Q: The site on this target, the UPF0102 protein DFR27_1270 from Umboniibacter, mixes oily side chains with charges of both signs. What problem does that pose for a nanobody?

A: Covering oily surface is favorable, but stripping water from a charge is costly unless a partner takes its place, and one surface has to manage both. Every structure here, and every verdict on whether a mutation strengthens, weakens or preserves binding, is computed rather than measured.

Q: Here is the target: MAKNSVALGAAYEALVVRYLIANGLAIIATNYRCRFGEIDIIASSPDSLIFIEVKYRTANTFGLPEDYLTAAKQRKLIKAAHHFLCENREYQNQPLRFDVIANKNSEIIWIKNAIDCESSWI

And the starting nanobody: QVQLVESGGGLVQVGGSLRLSCVVSGSDFSDSDVGWYRQAPGKRREMVADITSSGIRAYAGSVKGRFTISRDNAKKTSYLQMNNVKPEDTGVYYCRLDDGDAYWGQGTQVTVSS

Predicted structure:
Amino acid sequence: MAKNSVALGAAYEALVVRYLIANGLAIIATNYRCRFGEIDIIASSPDSLIFIEVKYRTANTFGLPEDYLTAAKQRKLIKAAHHFLCENREYQNQPLRFDVIANKNSEIIWIKNAIDCESSWI
Amino acid sequence: QVQLVESGGGLVQVGGSLRLSCVVSGSDFSDSDVGWYRQAPGKRREMVADITSSGIRAYAGSVKGRFTISRDNAKKTSYLQMNNVKPEDTGVYYCRLDDGDAYWGQGTQVTVSS
Repeated sequence: MAKNSVALGAAYEALVVRYLIANGLAIIATNYRCRFGEIDIIASSPDSLIFIEVKYRTANTFGLPEDYLTAAKQRKLIKAAHHFLCENREYQNQPLRFDVIANKNSEIIWIKNAIDCESSWI
Repeated sequence: QVQLVESGGGLVQVGGSLRLSCVVSGSDFSDSDVGWYRQAPGKRREMVADITSSGIRAYAGSVKGRFTISRDNAKKTSYLQMNNVKPEDTGVYYCRLDDGDAYWGQGTQVTVSS
């Protein structure tokens, strides 16, 4: 049976999780939801708490980093991340980072620091 | 029953090439994800490369640009092409199939000599 678009998205997110682990991250949560928005993956490295947006595209679209995350989406992610920190105080003193995982030419690409979050933390 | 049989391992010189094969039986291979993992002595098993049923590929950073994963659904086979091998690529290479449940092969040894 051919997979539908929902099944393809779930399989892609599972691949992304395996990829992130293979590249040294510990997965804290997937599909985190709160009243401010959703975060696809929350992970940690020794140095950072990382909030990750996963983008799956069926066409090979190439563009600038802002093509993956609109300003409105960025604001929602930042608010959801703050809410996560309110509920998970053990992470409040870690440096924070927002990344995008996307696909290009049928291959995963990892866009680190997709949002400048330092100006937003005051 | 699902069976995974790896082959193609052996001794290879630094900078050389080797191709691993994983033949799968007892499953609907075309709807499954397939991957390659490796384990060096004293280390945990780590992902090397993965390819989804739709053809999306992922590589560990240590092998990107040197290794290529592929699949042939008609032959129910996955390949790992290893180019420009390094001593740190030495280990047992395992095929993994994921159809909602994970299945592992017995592994094939790759040894990189200087």

Numbering is sequential along each chain, with no antibody scheme. What does this binder touch?

A: It has no reliable predicted placement, so its residues have no assignable partners. It is the first parent sequence, meaning the best so far, from which each design is made and against which it is judged.

Q: Can you tell me whether D33Y+D50N, replacing aspartates in the binder's CDR1 and CDR2, improves or worsens binding?

A: It is predicted to worsen it. Two negative charges go, but the binder still has no settled position, so contacts cannot explain the drop.

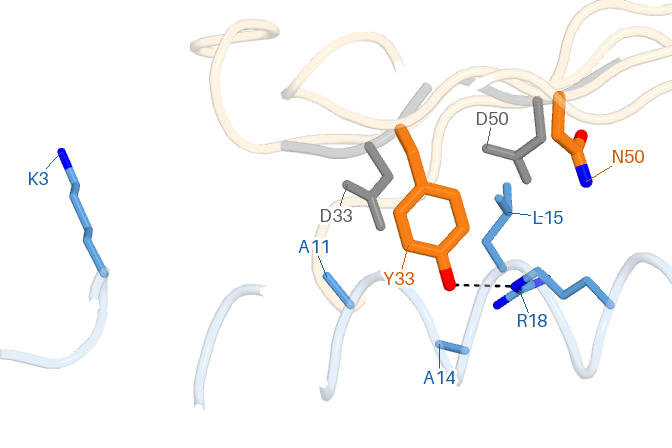
D33Y+D50N with target K3, A11, A14, L15 and R18, showing old side chains in gray, new ones in orange and target residues in blue. In every panel, a dashed line is a polar contact in that particular model; the text goes by what most predictions agree on, which may be fewer bonds.

Q: Is there any binding benefit from S54Q+Y59S, both in CDR2?

A: None; it is a predicted liability. One polar side chain lengthens and an aromatic ring disappears, with no dependable interface emerging.

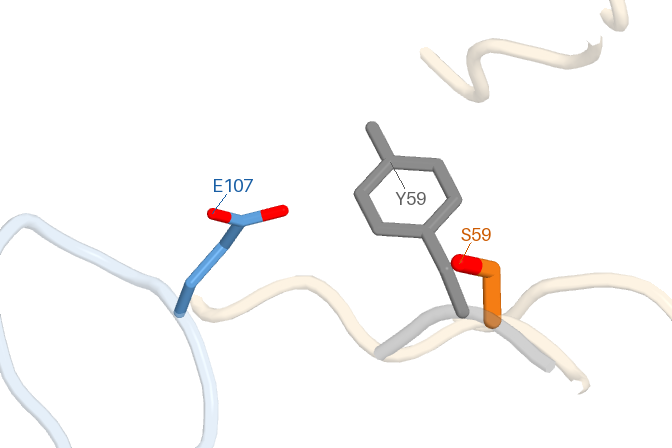
Y59S with target E107.

Q: Rate S54G+R96P, in CDR2 and CDR3: helps, hurts, or neutral?

A: It hurts, by prediction, and placement stays uncertain. Glycine loosens a backbone and proline restricts it, so altered loop shape is one possible cause.

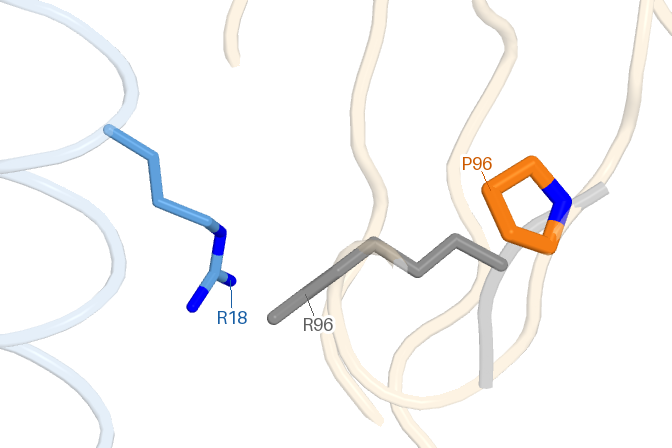
R96P with target R18.

Q: Does A58S+R96K, in those same loops, improve or worsen binding?

A: It worsens predicted binding. Adding a hydroxyl and exchanging one positive side chain for another are modest changes, and there are no trustworthy contacts to account for their cost.

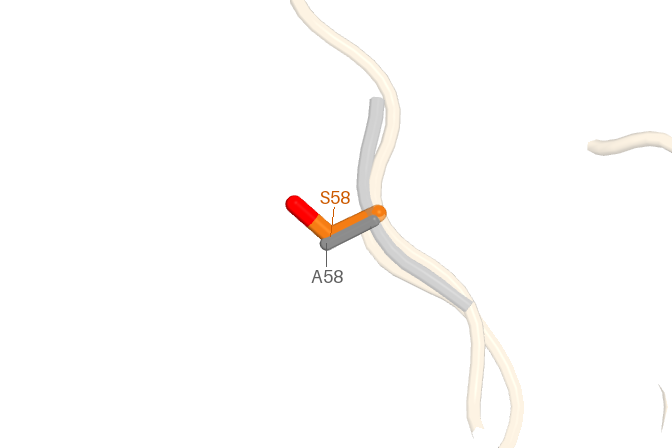
A58S, with the old binder laid onto the new pose and no target residue near enough to draw.

Q: Any benefit from D31W+I56R, in CDR1 and CDR2?

A: None; the model marks it as a liability. CDR1 trades a charge for a large ring and CDR2 trades hydrocarbon for a charge, leaving the docking unresolved.

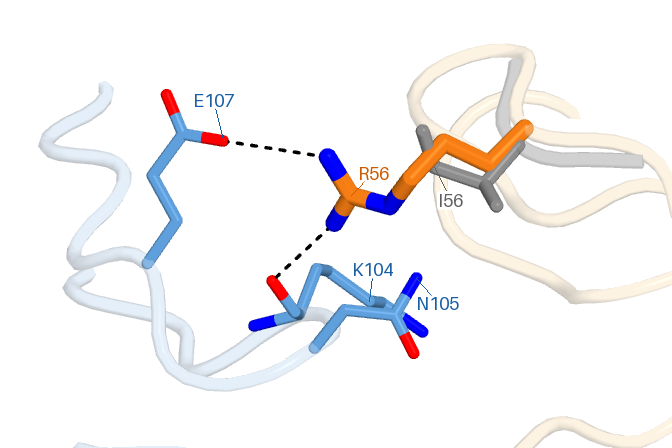
I56R with target K104, N105 and E107, the old binder overlaid on the new pose.

Q: How would you rate I56W+R57K, neighbors in CDR2?

A: It is expected to hurt. The pair remains hydrophobic and positive, respectively, but changes shape. Without a credible complex, the cause stays open.

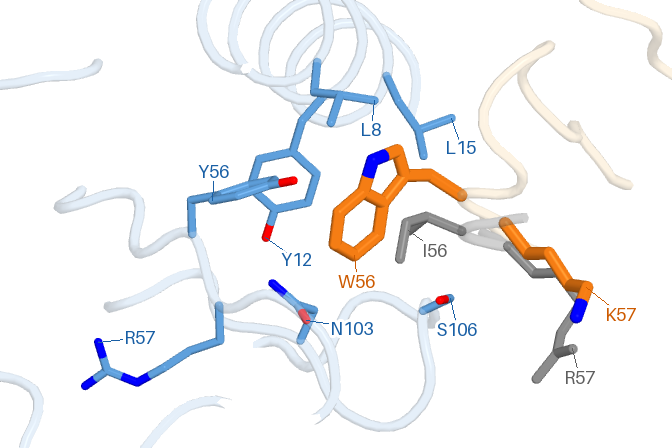
I56W+R57K with the target's L8, Y12, L15, Y56, R57, N103 and S106.

Q: Can you tell me whether D50L+Y59N, also in CDR2, improves binding?

A: It worsens it in the prediction. An acid becomes oily and a ring becomes a small amide, and neither finds a definite partner.

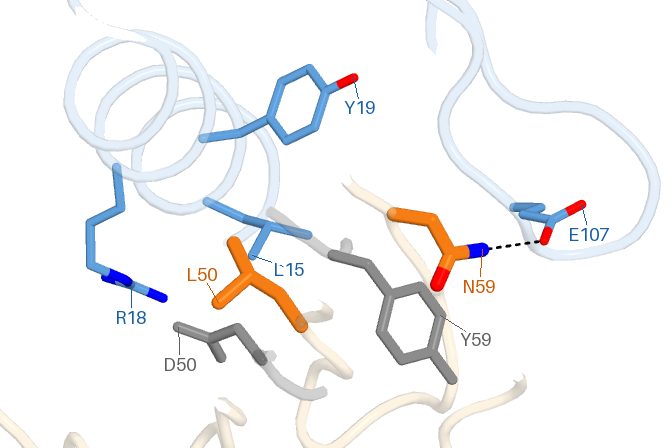
D50L+Y59N with target L15, R18, Y19 and E107.

Q: Any benefit from A58I+Y59I, which puts adjacent isoleucines in CDR2?

A: None; it is a computed liability. These branched, oily side chains do not give the binder a clear seat on the target.

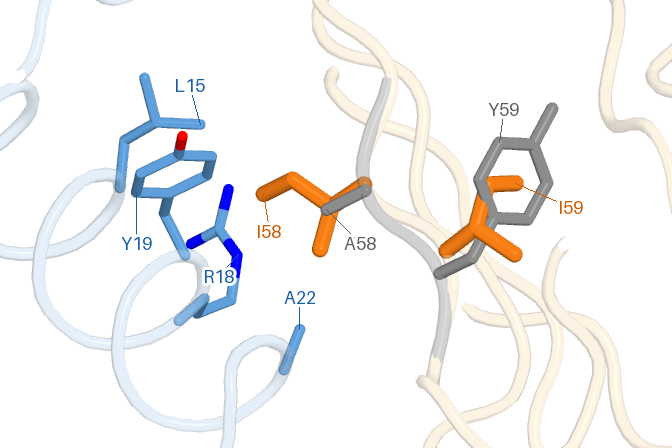
A58I+Y59I with target L15, R18, Y19 and A22, the old binder overlaid on the new pose.

Q: Rate D33R+S54L, a charge reversal in CDR1 with a hydrophobic substitution in CDR2.

A: It hurts predicted binding. The binder's position is again too doubtful to support an explanation.

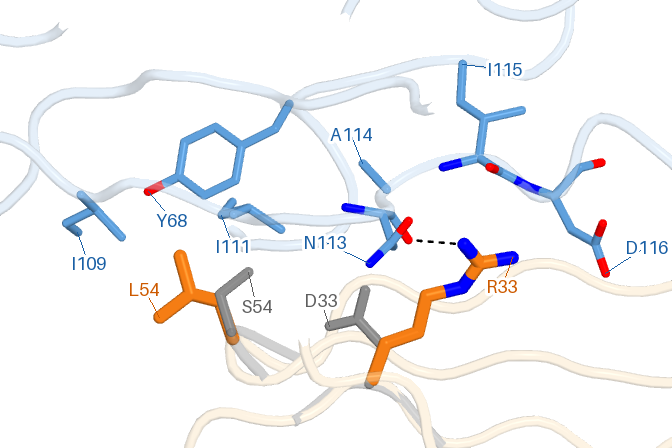
D33R+S54L with target Y68, I109, I111 and N113 through D116, the old binder overlaid on the new pose.

Q: Does D31T+G55S, in CDR1 and CDR2, improve or worsen binding?

A: Neither; it looks neutral in the model. These small polar residues seem tolerated, though the docking remains undefined. The parent sequence stays as it is.

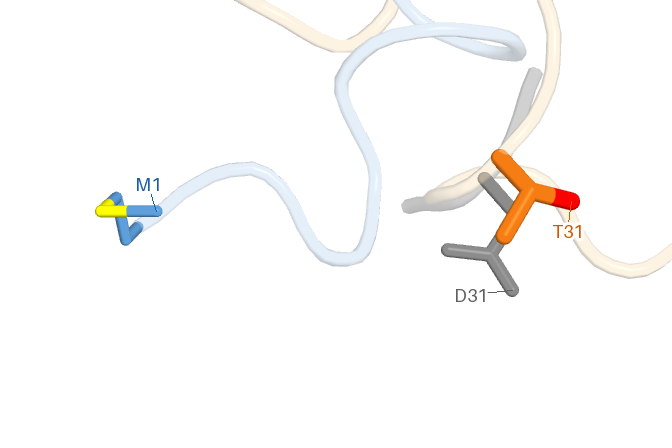
D31T with target M1.

Q: Any benefit from D50S+Y59R, which makes CDR2 more positive?

A: None; it is predicted to be a liability, with no firm contacts to say why. The starting nanobody is still the parent sequence.

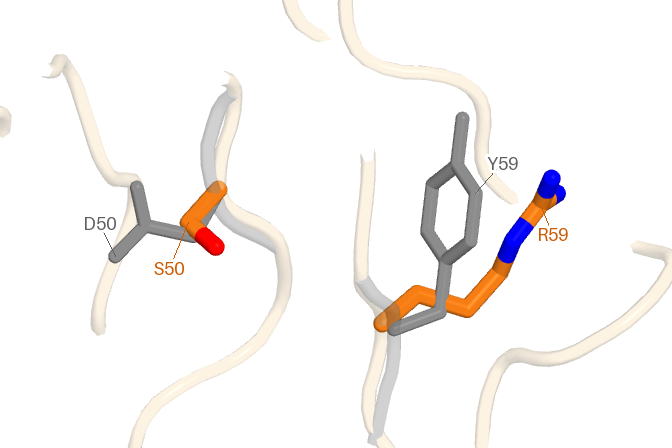
D50S+Y59R, with the old binder overlaid on the new pose and no target residue within drawing range.

Q: Rate T52I+R57T, at two CDR2 positions without established partners: helps, hurts, or neutral?

A: It helps, by a large predicted margin, and becomes the parent sequence. The binder now takes a defined position. Its I52 lies against target Y12 and L15 on a helix. Its T57 forms backbone-to-backbone hydrogen bonds with target S106 and I108, and also hydrogen bonds through its side chain to the S106 backbone.

Isoleucine plausibly covers the oily patch better than threonine, while threonine at 57 favors the extended backbone that pairs with a strand edge. The mutations arrive together, so neither can take sole credit.

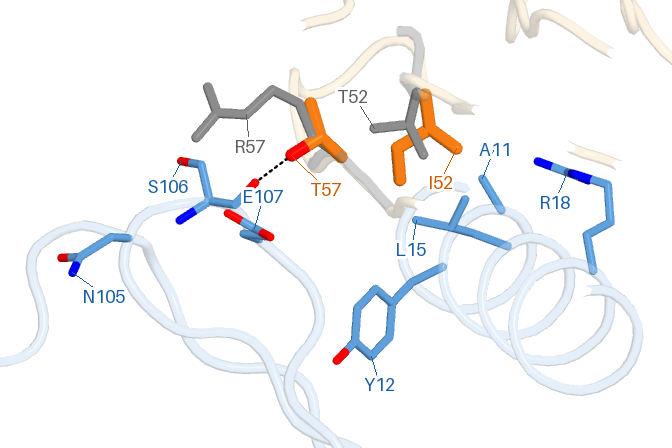
T52I+R57T with target A11, Y12, L15, R18, N105, S106 and E107.

Q: In this parent sequence's CDR2, S53 hydrogen bonds to target K3, and G55 only grazes target S106. Does S53P+G55A improve or worsen binding?

A: It is predicted to worsen it. P53 has no lasting contact, and A55 still just brushes S106. Binder D31 also loses its backbone hydrogen bond to K3, although binder D33 gains a salt bridge with target R18. Proline lacks serine's hydroxyl and constrains the loop, so a poorer hold on K3 may be the cause.

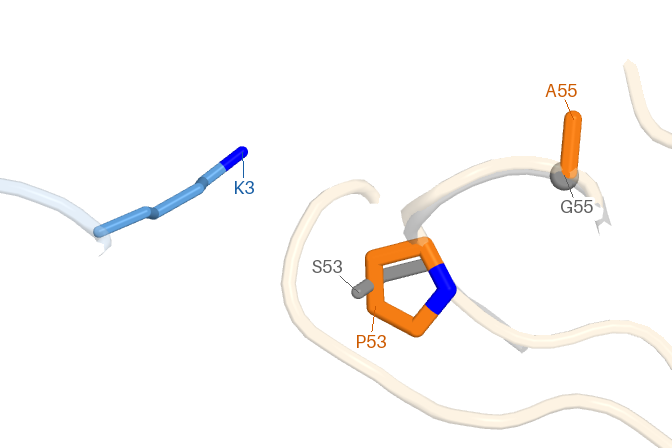
S53P+G55A with target K3.

Q: Binder I52 rests on target Y12 and L15, and S53 bonds to target K3. Any benefit from I52L+S53I?

A: None; it is a large predicted liability. L52 still meets Y12 and L15, but I53 has no steady partner. The binder also loses the D31 backbone bond to K3, the contact of framework M47 with target Y19, and that of I56 with L15. Losing the hydroxyl, moving the branch point at 52, or both may shift the whole binding face.

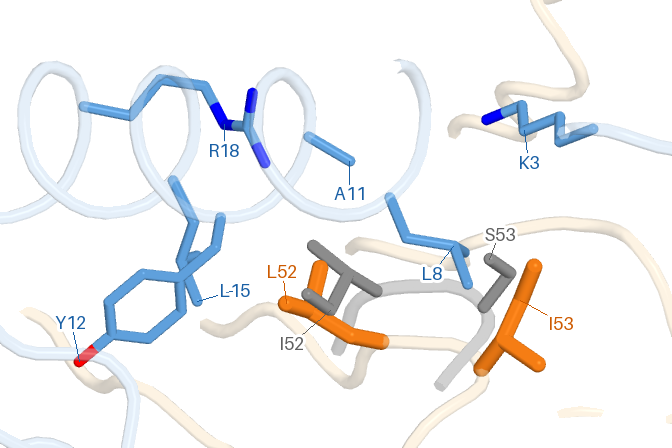
I52L+S53I with target K3, L8, A11, Y12, L15 and R18.

Q: Binder D50 touches target L15 and forms a salt bridge with target R18, while I52 covers Y12 and L15. How does D50I+I52L rate?

A: It hurts greatly in the prediction, and the binder no longer has a reliable placement. Isoleucine cannot pair with arginine's charge, which is a plausible cause. But this design shares I52L with the previous one, so leucine may contribute to both drops.

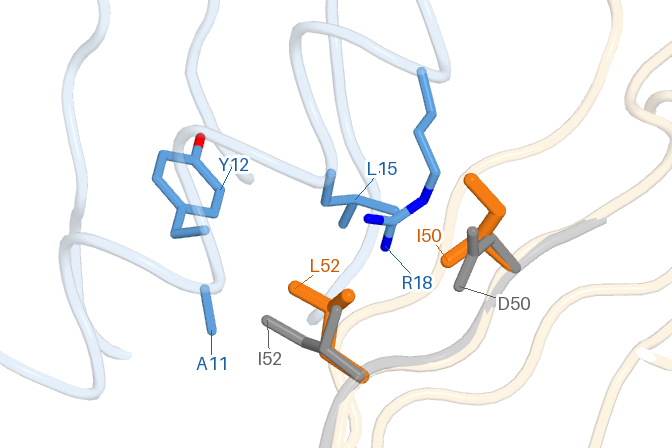
D50I+I52L laid onto the earlier design's pose, with target A11, Y12, L15 and R18.

Q: Binder D101 and A102, in CDR3, make no sustained contact with the target. Can you tell me whether D101G+A102I improves or worsens binding?

A: It improves predicted binding, and both mutations join the parent sequence. Neither new residue holds a contact either, but binder D33 gains a salt bridge with target K3. The effect may be indirect, through loop shape or the removed charge; the contacts do not settle how, or which mutation matters.

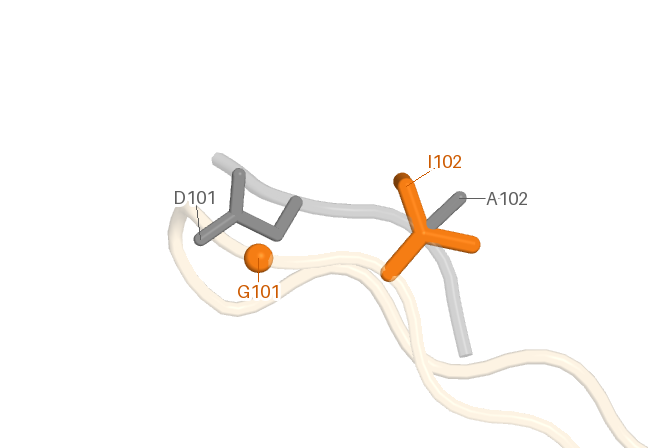
D101G+A102I, with no target residue close enough to draw.

Q: In CDR1, D31 now bonds to target K3 through its backbone, and D33 pairs with K3's charge. Any benefit from D31Y+D33Y?

A: None; the predicted penalty is large. Y31 scarcely reaches K3, while Y33 hydrogen bonds to it and leans on target A11. Neutral, bulky rings probably suit this lysine less well than the aspartates do, though the two mutations cannot be separated.

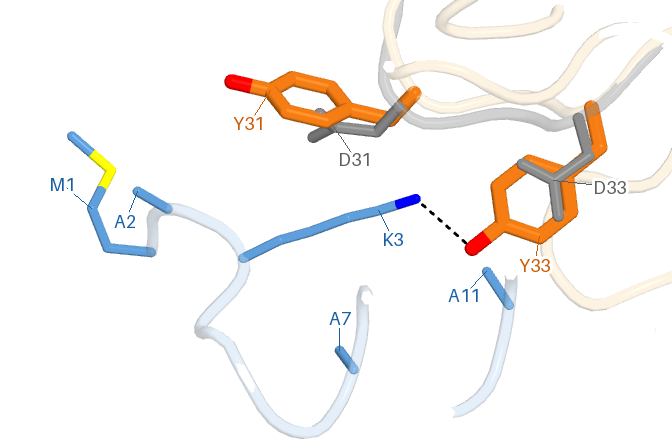
D31Y+D33Y with target M1, A2, K3, A7 and A11.

Q: Binder D50 meets target L15 and R18, and binder Y59 lies against target E107. Rate D50E+Y59H.

A: Neutral, as modelled, so the parent sequence is unchanged. E50 keeps the L15 contact and the R18 salt bridge, and also nestles against R18. Binder H59 and T57 hydrogen bond to E107, but binder K64 loses its salt bridge there and I56 loses contact with L15. The retained negative charge and offsetting changes may explain the tie.

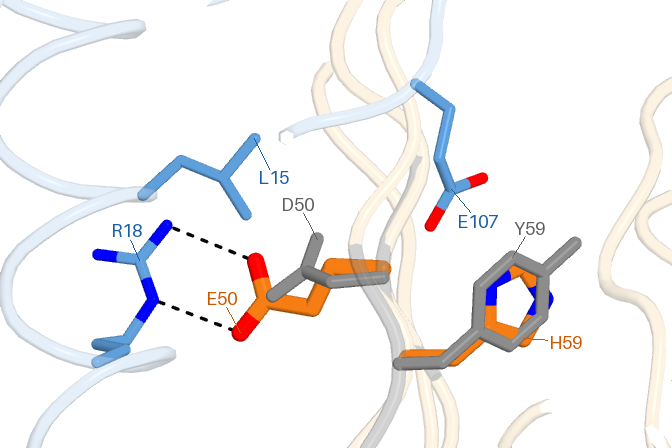
D50E+Y59H with target L15, R18 and E107.

Q: Which design comes out best overall?

A: The one carrying T52I+R57T+D101G+A102I. It is predicted to bind far better than the start, with moderate confidence in its interface.

Its sequence is: QVQLVESGGGLVQVGGSLRLSCVVSGSDFSDSDVGWYRQAPGKRREMVADIISSGITAYAGSVKGRFTISRDNAKKTSYLQMNNVKPEDTGVYYCRLDDGGIYWGQGTQVTVSS

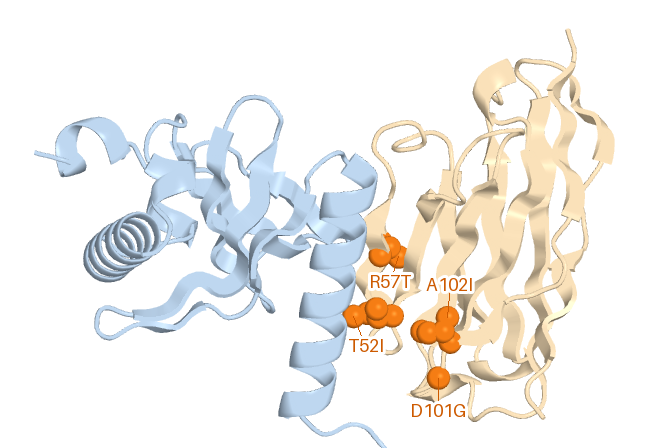
The whole final complex, with the target pale blue, the binder pale orange and side chains that differ from the start as orange spheres.

Q: What does this target want from a binder?

A: The predictions favor an interface centered on CDR2, with aliphatic side chains over the target's helix. Binder I52 and I56 cover target Y12 and L15, with I56 also reaching target Y56, N103, S106 and I108. The binder's small A58 fits against target L15, Y19 and I108, and its framework M47 against R18, Y19 and A22. Alongside, binder T57 pairs with the target backbone at S106 and I108.

Around that core, they favor polar partners. An acid at binder position 50 meets target R18, with glutamate apparently tolerated. Binder D33 and the D31 backbone hold target K3, binder Y59 and K64 meet target E107, and the binder's G61 backbone bonds to target N23. Binder R96 sits near the like-charged R18, yet both designs replacing it fare worse, each with a second mutation and an uncertain placement. In CDR3, G101 with I102 is favored despite making no steady contact.

The predictions discourage removing the acid at 50, putting tyrosines at 31 and 33, or replacing S53 with proline or isoleucine, although S53 is not among the final design's steady contacts. Even the conservative I52L is suspect. Each warning rests on paired mutations, but together they suggest keeping hydrophobic groups on the oily patch and charged partners at its rim.